Nanobody mutations against an HTH cro/C1-type domain-containing protein

The target is an HTH cro/C1-type domain-containing protein: MNHTELKALRRFFFLDIVDAANLIAGVSARTWQRYEKGTVTIHKDVVEKINKLKQERKEILKKLSAGEVVNINVTAERNEQELTKILISSVSAELIAKS

The starting nanobody, numbered sequentially like the target: QVQLQESGGGLVQAGGSLRLSCAASGRTDGIYNMGWFRQAPGKEREFVTAIHWEYGYSNYADSVKGRFTISRDNAKNTAYLQMNSLKPEDTAVYYCAGLEIIGGPRRRRSVYWGQGTQVTVSS

Modelled complex:
């Protein structure tokens, strides 16, 4: 995953830089900006988390496209709950826009 | 079927405020998400904000975060967009849109659009 792909995916997920830094990587916004500029190598754990979010978003898209309600898992960690809410918003916007 | 009626657009000076409303009518029990997109002349339509209908959590485009606030009144099936600290670059046609999800055996997904309301911010 290169820095250009990272930026595109963050925007695709509806994440601003502060939320991406905090919710995905647990780093400062400045560190995340360096990832997107390509001046710092993206940590493996960040790449793995992005790939998991891509898969989660695909599942949300599949469910909502089929008319299945997606609920928040209230037993999940707070950051995971927030990420799922944001992914639902991203998928909902895609479904509206593609109509 | 759901129909969306927008109101509240107009002309305002930079730094001013406007409040948009989007009232949903018809068969509204499946509203899942509602919000606004906008389209400026010569640009593609872009996401502004949306709110999850049941749980009330919302998301904002970076360009409007901190200045715009979405809310909803589920009893009136109406979403509201409070637009503060308006800038000339906020000038666009604002479209209300809604995503309907009917779960269960008769699951269905539908999208509804308003006709749009012009917001013009003069400098």
């Amino acid at each position: 995953m290169n820095h250009t792909e990272l930026k595109a995916l963050r925007r695709f997920f509806f994440l601003d830089i502060v939320d991406a830094a905090n919710l995905i990587a647990g780093v400062s916004a400045r560190t995340w900006q360096r990832y997107e500029k390509g001046t710092v190598t993206i940590h493996k754990d960040v790449v793995e988390k992005i790939n998991k979010l891509k898969q989660e978003r695909k599942e949300i898209l599949k469910k909502l496209s089929a008319g299945e309600v997606v609920n928040i898992n209230v037993t999940a960690e707070r950051n995971e709950q927030e990420l799922t809410k944001i992914l639902i918003s991203s998928v909902s916007a895609e479904l509206i826009a593609k109509s | 079927q759901v129909q969306l009626q927008e109101s509240g657009g107009g002309l305002v000076q930079a730094g001013g405020s406007l409040r948009l409303s989007c009232a949903a009518s018809g068969r509204t029990d499946g509203i899942y998400n509602m919000g606004w997109f906008r389209q400026a002349p010569g640009k593609e339509r872009e996401f502004v904000t949306a709110i999850h209908w049941e749980y009330g959590y919302s998301n904002y485009a970076d360009s409007v975060k901190g200045r715009f606030t979405i809310s909803r009144d589920n009893a009136k099936n109406t979403a509201y967009l409070q637009m503060n600290s308006l800038k000339p670059e906020d000038t666009a046609v604002y479209y209300c849109a809604g995503l309907e999800i009917i779960g269960g055996p008769r699951r269905r997904r539908s999208v509804y659009w308003g006709q749009g309301t012009q917001v013009t911010v003069s400098s």

All structures and binding effects described here come from computation, and none has been measured.

Step 1. With Tyr55Asp + Arg109Lys, the nanobody is predicted to bind better. In its CDR3 loop, Lys109 lies against target Ser65 and Leu95 as arginine did, but without the hydrogen bond to the Ser65 backbone. In CDR2, Tyr55 grazed target Asn71, whereas Asp55 grazes target Lys85, whose positive charge may suit it. Binder Tyr57 also gains contact with target Ile86. Both mutations are carried forward.

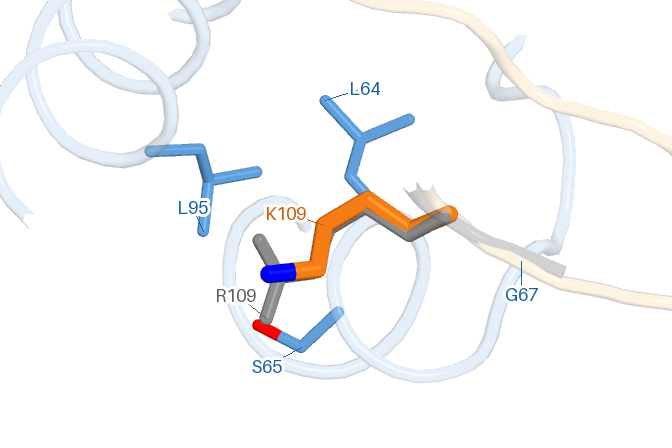
Arg109Lys beside target Ser65 and Leu95, with the old side chain gray, the new one orange and target residues blue. Here and below, any dashes link polar atoms that lie close in one sampled model; the text goes by what most predictions agree on, which may be fewer bonds.

Step 2. The prediction for Tyr32Asn + Asn33Leu + Gly98Arg is a large loss of affinity. In CDR1, Tyr32 rested on target Leu64 and Ile88 and hydrogen-bonded to the Val70 backbone; asparagine offers only a hydrogen bond to target Ser92. Leu33 adds contact with target Ser89, Arg98 finds no steady partner, and binder Leu99 loses target Leu95. Uncovering the nonpolar surface beneath the tyrosine is a plausible cost. The mutations are dropped.

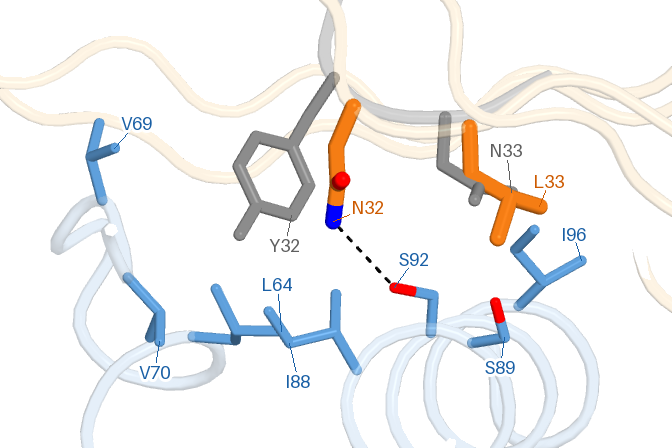
Tyr32Asn and Asn33Leu with target Leu64, Val70, Ile88, Ser89 and Ser92.

Step 3. The model suggests that Leu99Ile + Ile102Leu leaves affinity lower than in the best design so far. Both CDR3 positions keep their partners: residue 99 meets target Ser92, Leu95 and Ile96, and residue 102 skims target Gly67. Nearby, binder Ile101 loses target Leu64 and binder Arg107 loses target Ala66, so the altered branching may shift the loop. Neither mutation is kept.

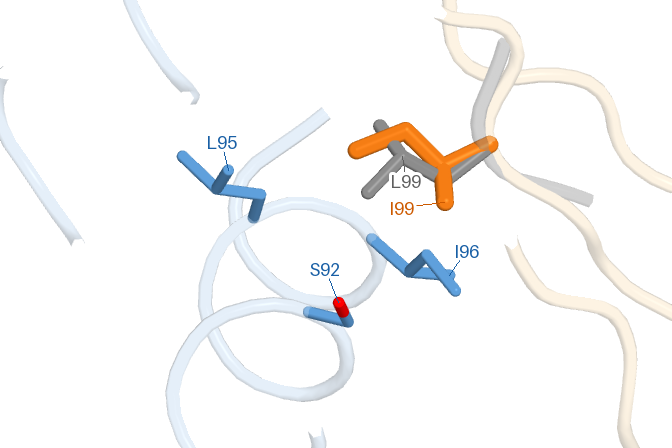
Leu99Ile against target Ser92, Leu95 and Ile96.

Step 4. For the Tyr57Ser + Arg107Leu variant, predicted binding is far weaker. No reliable pose emerges, leaving only the old contacts to interpret. Tyr57 in CDR2 lay along target Lys85, Ile86 and Ser89, and Arg107 in CDR3 against target Ala66 and Gly67. Serine is probably too short to cover that helical surface, while leucine removes a positive charge near target Glu68. The pair is discarded.

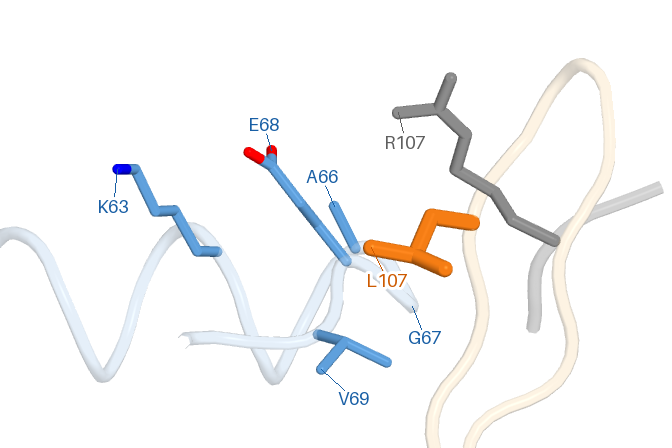
Arg107Leu, laid onto the earlier design's pose, near target Ala66, Gly67 and Glu68.

Step 5. With Asn33Tyr + Gly103Glu + Arg106Glu, the nanobody ends up binding better in the model. Tyr33 extends from target Ser92 to Ser89. Where Gly103 only brushed target Gly67, Glu103 rests on target Val69 and hydrogen-bonds to its backbone. Residue 106 has no stable contact either way. Binder Tyr32 also reaches target Val69, and binder Tyr57 gains a hydrogen bond to target Glu82. All three mutations are carried forward, with their separate shares unknown.

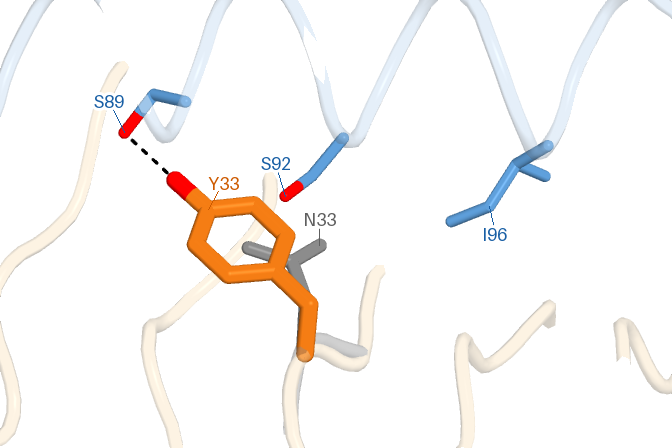
Asn33Tyr beside target Ser89, Ser92 and Ile96.

Step 6. Tyr33Ala + Asp55Ile is computed to be strongly affinity-reducing. Alanine gives up target Ser89 and scarcely reaches Ser92. Binder Asn59 also loses its packing against target Ser89, and binder Tyr57 its hydrogen bond to target Glu82. Ile55 gains a nonpolar contact with target Ile72, but removing the ring probably leaves a gap that this cannot offset. The best design so far stands.

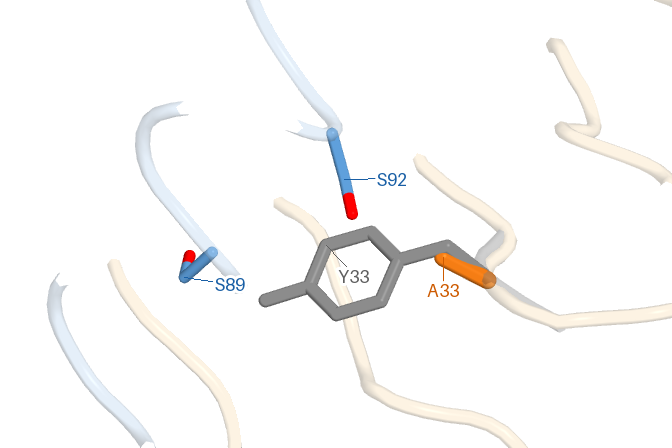
Tyr33Ala opposite target Ser89 and Ser92.

Step 7. According to the model, Tyr32Asp + Leu99Pro + Ile101Pro leaves affinity far lower. The variant cannot be placed with confidence. Tyr32 and Ile101 shared target Leu64 and Val69, while Leu99 covered target Ser92, Leu95 and Ile96. Aspartate would bring charge onto a nonpolar patch, and the prolines may distort CDR3 by restricting its backbone. Any of these could explain the loss, and none is kept.

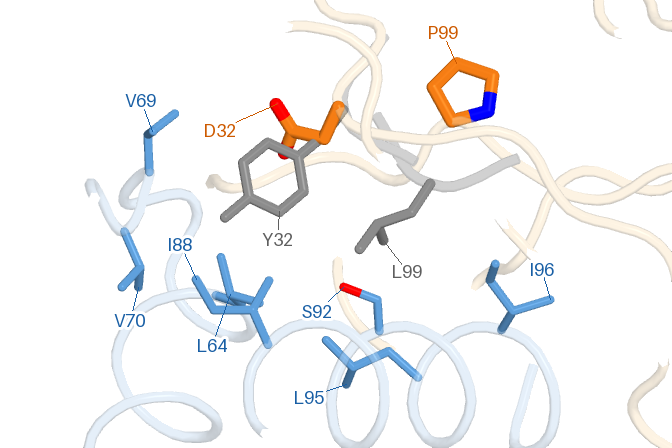
Tyr32Asp and Leu99Pro, superimposed on the earlier design's pose, with target Leu64, Val69, Ile88, Leu95 and Ile96.

Step 8. For Tyr57Asp + Gly98Met, the modelled interface binds far worse, and its geometry is uncertain. Tyr57 lay on target Lys85 and Ile86 and hydrogen-bonded to Glu82. Aspartate lacks the ring and could repel that glutamate. Gly98 sat just within reach of target Ile96, where there may be little room for methionine. Both mutations are set aside.

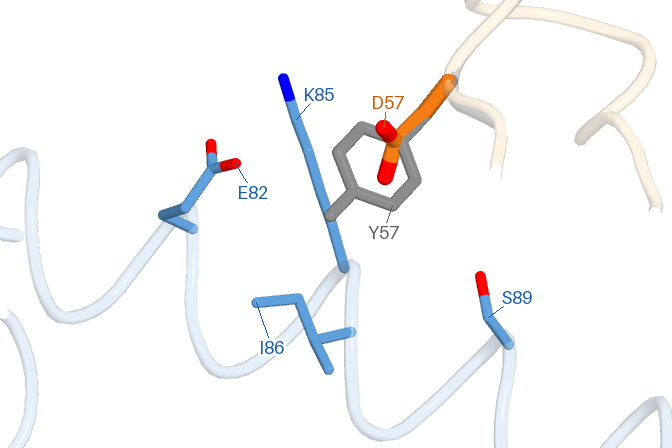
Tyr57Asp, laid onto the earlier design's pose, beside target Glu82, Lys85 and Ile86.

Step 9. With Tyr33Asn + Glu103Gly + Lys109Pro, the nanobody is expected to bind worse. Two of these mutations restore starting residues: Asn33 holds target Ser92 but loses Ser89, and Gly103 gives up the packing and backbone hydrogen bond at target Val69. Pro109 still touches target Ser65, although binder Arg107 leaves target Gly67. The loss fits a reversal of the gains in step 5, with proline's part unresolved. The variant is dropped.

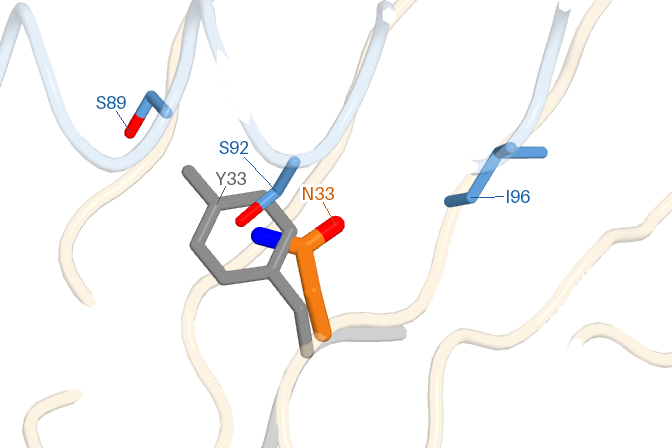
Tyr33Asn with target Ser89, Ser92 and Ile96.

Step 10. The prediction for Tyr57Leu + Ala97Pro + Gly98Ala is reduced affinity. Leucine preserves contact with target Lys85 and Ile86 but has no hydroxyl to offer Glu82. At the base of CDR3, Pro97 meets target Ile96 more fully than alanine did, while Ala98 makes no lasting contact. Binder Asn59 loses its packing against target Ser89. Nonpolar bulk may replace only part of what Tyr57 does, and the mutations are not kept.

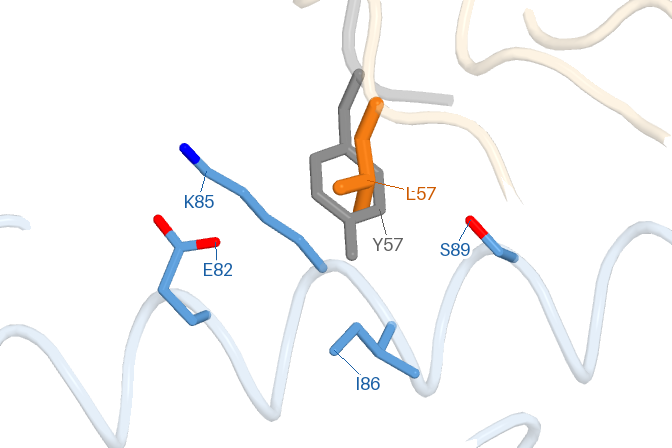
Tyr57Leu against target Glu82, Lys85, Ile86 and Ser89.

Step 11. The model suggests that Tyr33Phe + Asn59Arg + Leu99Ser leaves affinity much lower, with no dependable pose. The old residues all faced one target helix: Tyr33 at Ser89 and Ser92, Asn59 hydrogen-bonded to Ser89, and Leu99 at Ser92, Leu95 and Ile96. Phenylalanine is the mildest change chemically, so crowding by arginine or lost nonpolar cover with serine seems the likelier cause. All three are discarded.

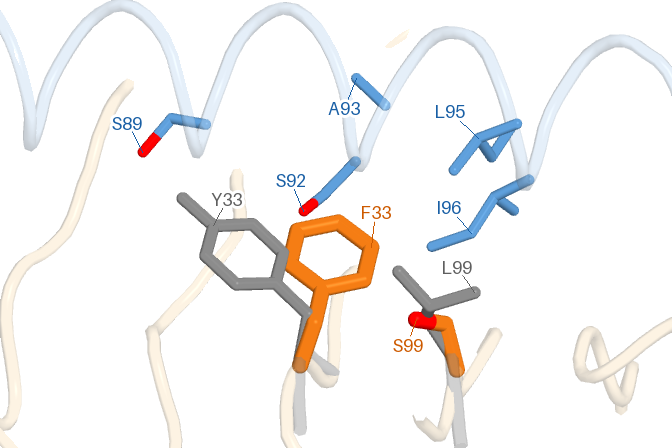
Tyr33Phe and Leu99Ser, overlaid on the earlier design's pose, along target Ser89, Ser92, Ala93, Leu95 and Ile96.

Step 12. For the Tyr33Ala + Glu103Gly variant, computed binding is far weaker. Ala33 hardly reaches target Ser92, and Gly103 loses the hydrogen bond to the target Val69 backbone. Binder Tyr57 gains target Ser89 but loses its bond to Glu82, and binder Lys65 loses its salt bridge to target Asp16. Step 9 also included Gly103 and fell less, which suggests that alanine serves position 33 less well than asparagine. The pair is dropped.

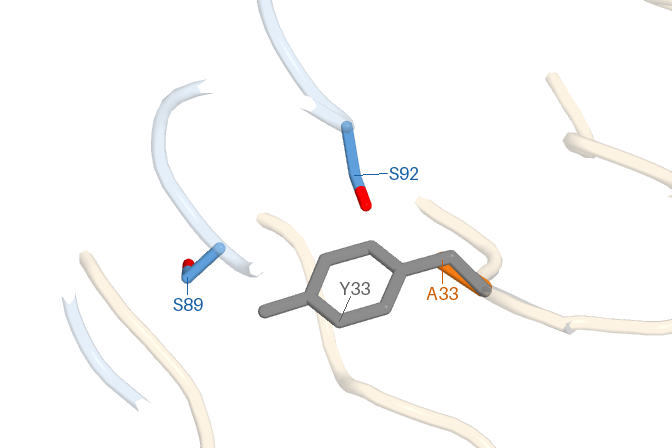
Tyr33Ala beside target Ser89 and Ser92.

Step 13. With Asn59Trp + Arg108His + Val111Trp, the nanobody is predicted to bind far worse, and the model settles on no clear arrangement. Asn59 hydrogen-bonded to target Ser89, Val111 fitted against target Ile96 and Ser99, and Arg108 only skimmed target Ala66 and Gly67. Tryptophan at either of the close-fitting positions could hold the nanobody off the helix. The best design so far is unchanged.

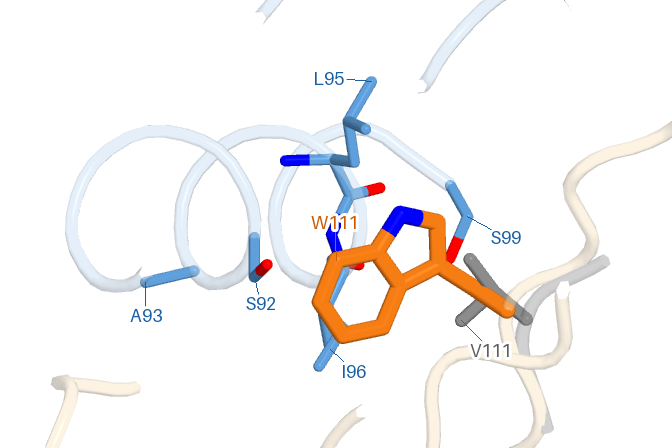
Val111Trp, laid onto the earlier design's pose, near target Leu95, Ile96 and Ser99.

Step 14. Tyr33Ala + Lys109Arg is modelled as sharply affinity-reducing. Arg109 keeps target Ser65 and adds Leu95, but Ala33 again pulls back from target Ser89 and Ser92. Binder Asn59 leaves target Ser89 for a hydrogen bond to the Phe14 backbone, and binder Tyr57 loses its bond to target Glu82. Tyr33Ala has now accompanied large losses with three different partners, making it the likely cause. Neither mutation is kept.

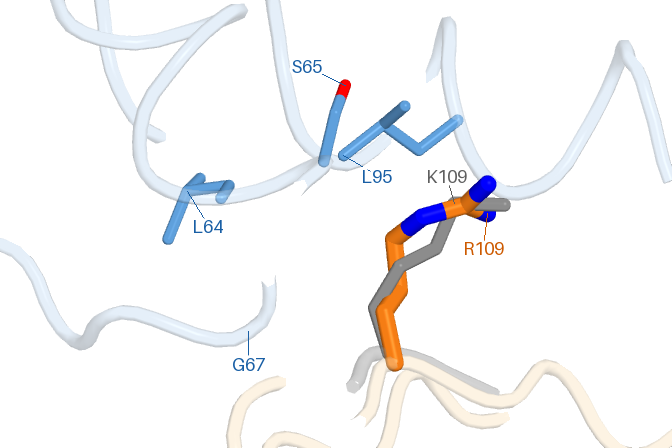
Lys109Arg with target Leu64, Ser65, Gly67 and Leu95.

Step 15. In the model, Ile101Leu + Arg107Lys leaves affinity about where it was. Leu101 keeps target Gly67 and Val69 but loses Leu64 and Glu68. Lys107 stays on target Gly67 without arginine's salt bridge to Glu68, and binder Tyr32 and Glu103 both let go of target Val69. These losses do not explain the level result, though they hint that contacts along this target loop are partly dispensable. The variant is not adopted.

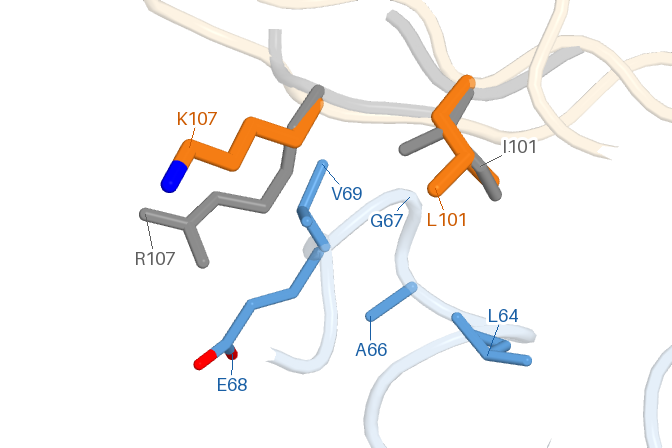
Ile101Leu and Arg107Lys near target Leu64, Gly67, Glu68 and Val69.

Step 16. For the Tyr33Phe + Glu54Ser variant, the interface is predicted to bind better. Phe33 retains target Ser89 and Ser92 and adds Ala93 and Ile96, as though shedding the hydroxyl lets the ring settle against nonpolar surface. Residue 54 in CDR2 has no steady contact before or after, but its neighbour Asp55 now forms a salt bridge with target Lys85. Either mutation may contribute, and both are carried forward.

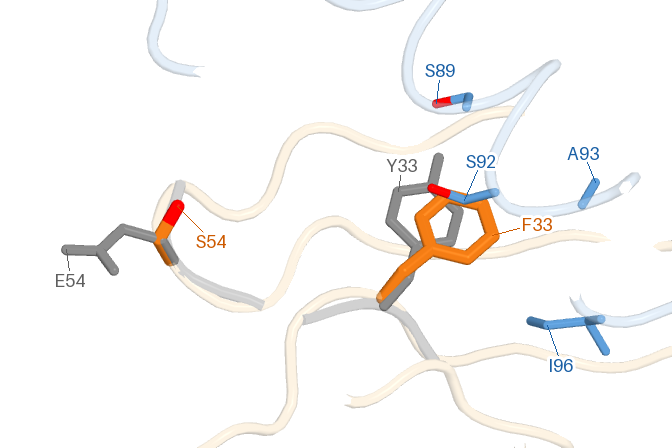
Tyr33Phe and Glu54Ser, with target Ser89, Ser92, Ala93 and Ile96.

Step 17. With Ile101Met + Val111Pro, the nanobody is expected to bind about as well as before. Methionine keeps target Leu64, Gly67 and Val69 but loses Glu68, against which binder Arg107 now rests. Pro111 holds target Ser99 and releases Ile96. Binder Glu103 again parts from target Val69 at no evident net cost, suggesting that this contact is not essential. The best design so far stays in place.

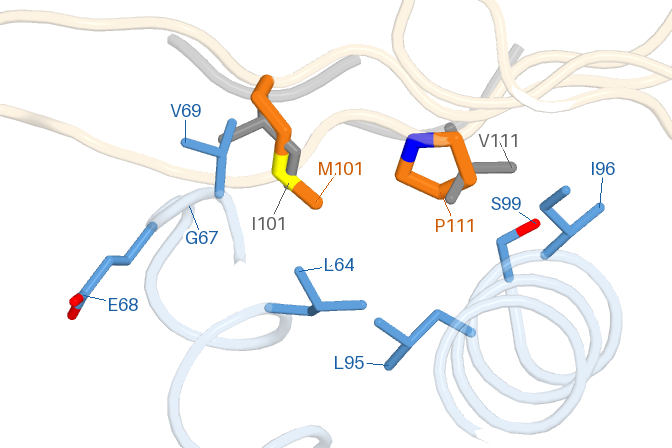
Ile101Met and Val111Pro with target Leu64, Gly67, Val69, Ile96 and Ser99.

Step 18. The prediction for Phe33Ala + Asp55Phe + Glu106Arg is a steep fall in affinity. Of the ring's contacts with target Ser89, Ser92, Ala93 and Ile96, alanine keeps only a faint touch on Ser92. Phe55 trades the salt bridge for packing against target Ile72, Lys85 and Ile88, while binder His52 loses its packing on the latter two. Arg106 has no steady partner. As in step 6, added nonpolar contact at 55 apparently cannot make up for alanine at 33. The mutations are discarded.

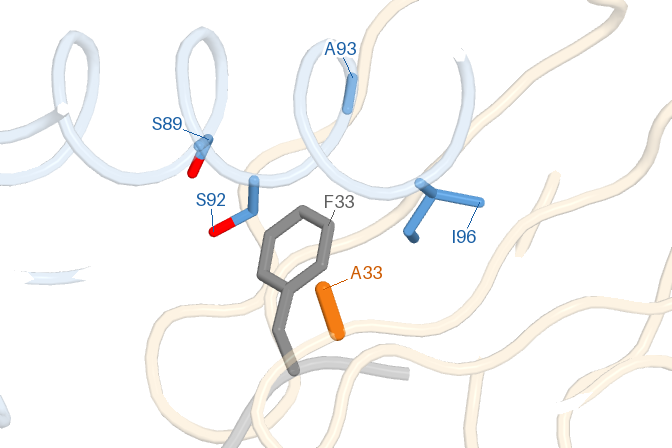
Phe33Ala opposite target Ser89, Ser92, Ala93 and Ile96.

The best design overall is the one from step 16: QVQLQESGGGLVQAGGSLRLSCAASGRTDGIYFMGWFRQAPGKEREFVTAIHWSDGYSNYADSVKGRFTISRDNAKNTAYLQMNSLKPEDTAVYYCAGLEIIEGPERRKSVYWGQGTQVTVSS

It differs from the start by Asn33Phe + Glu54Ser + Tyr55Asp + Gly103Glu + Arg106Glu + Arg109Lys. It is predicted to bind far better than the starting nanobody, and its interface is modelled with confidence.

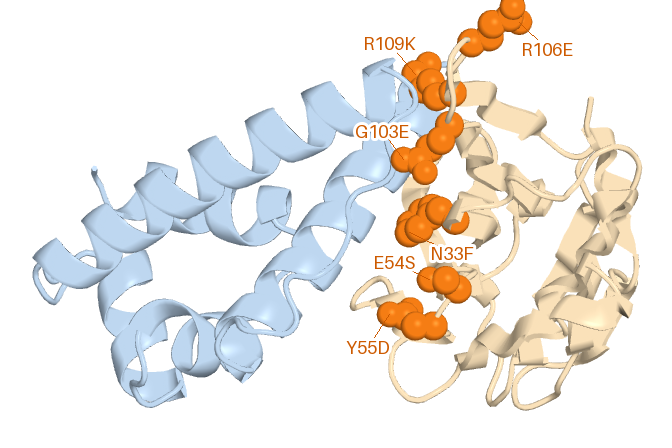
The whole final complex, with the target pale blue, the binder pale orange and side chains that differ from the start as orange spheres.

The predictions favor a binder that closely covers the target's helical face from Glu82 to Ile96. The clearest preference is for an aromatic ring at binder position 33, with phenylalanine in the best design. Binder Leu99, Val111 and the framework residues Phe37, Phe47 and Trp113 complete the nonpolar cover around target Ala93, Leu95 and Ile96, although the framework was never varied. Binder Tyr32 and Tyr57 appear well suited because each combines packing with a hydrogen bond. Compact polar residues fit alongside them, with binder Asn59 facing target Ser89 and binder Asp55 facing target Lys85.

The target loop from Gly67 to Val69 seems more forgiving: variants with leucine or methionine at binder position 101, or lysine at 107, hold their predicted affinity. The predictions most consistently disfavor alanine at 33. They also argue against small polar replacements for Tyr32, Tyr57 or Leu99, enlargement of Gly98, and bulky residues at 59 or 111, though these cautions are less certain because each mutation was tried only in combination.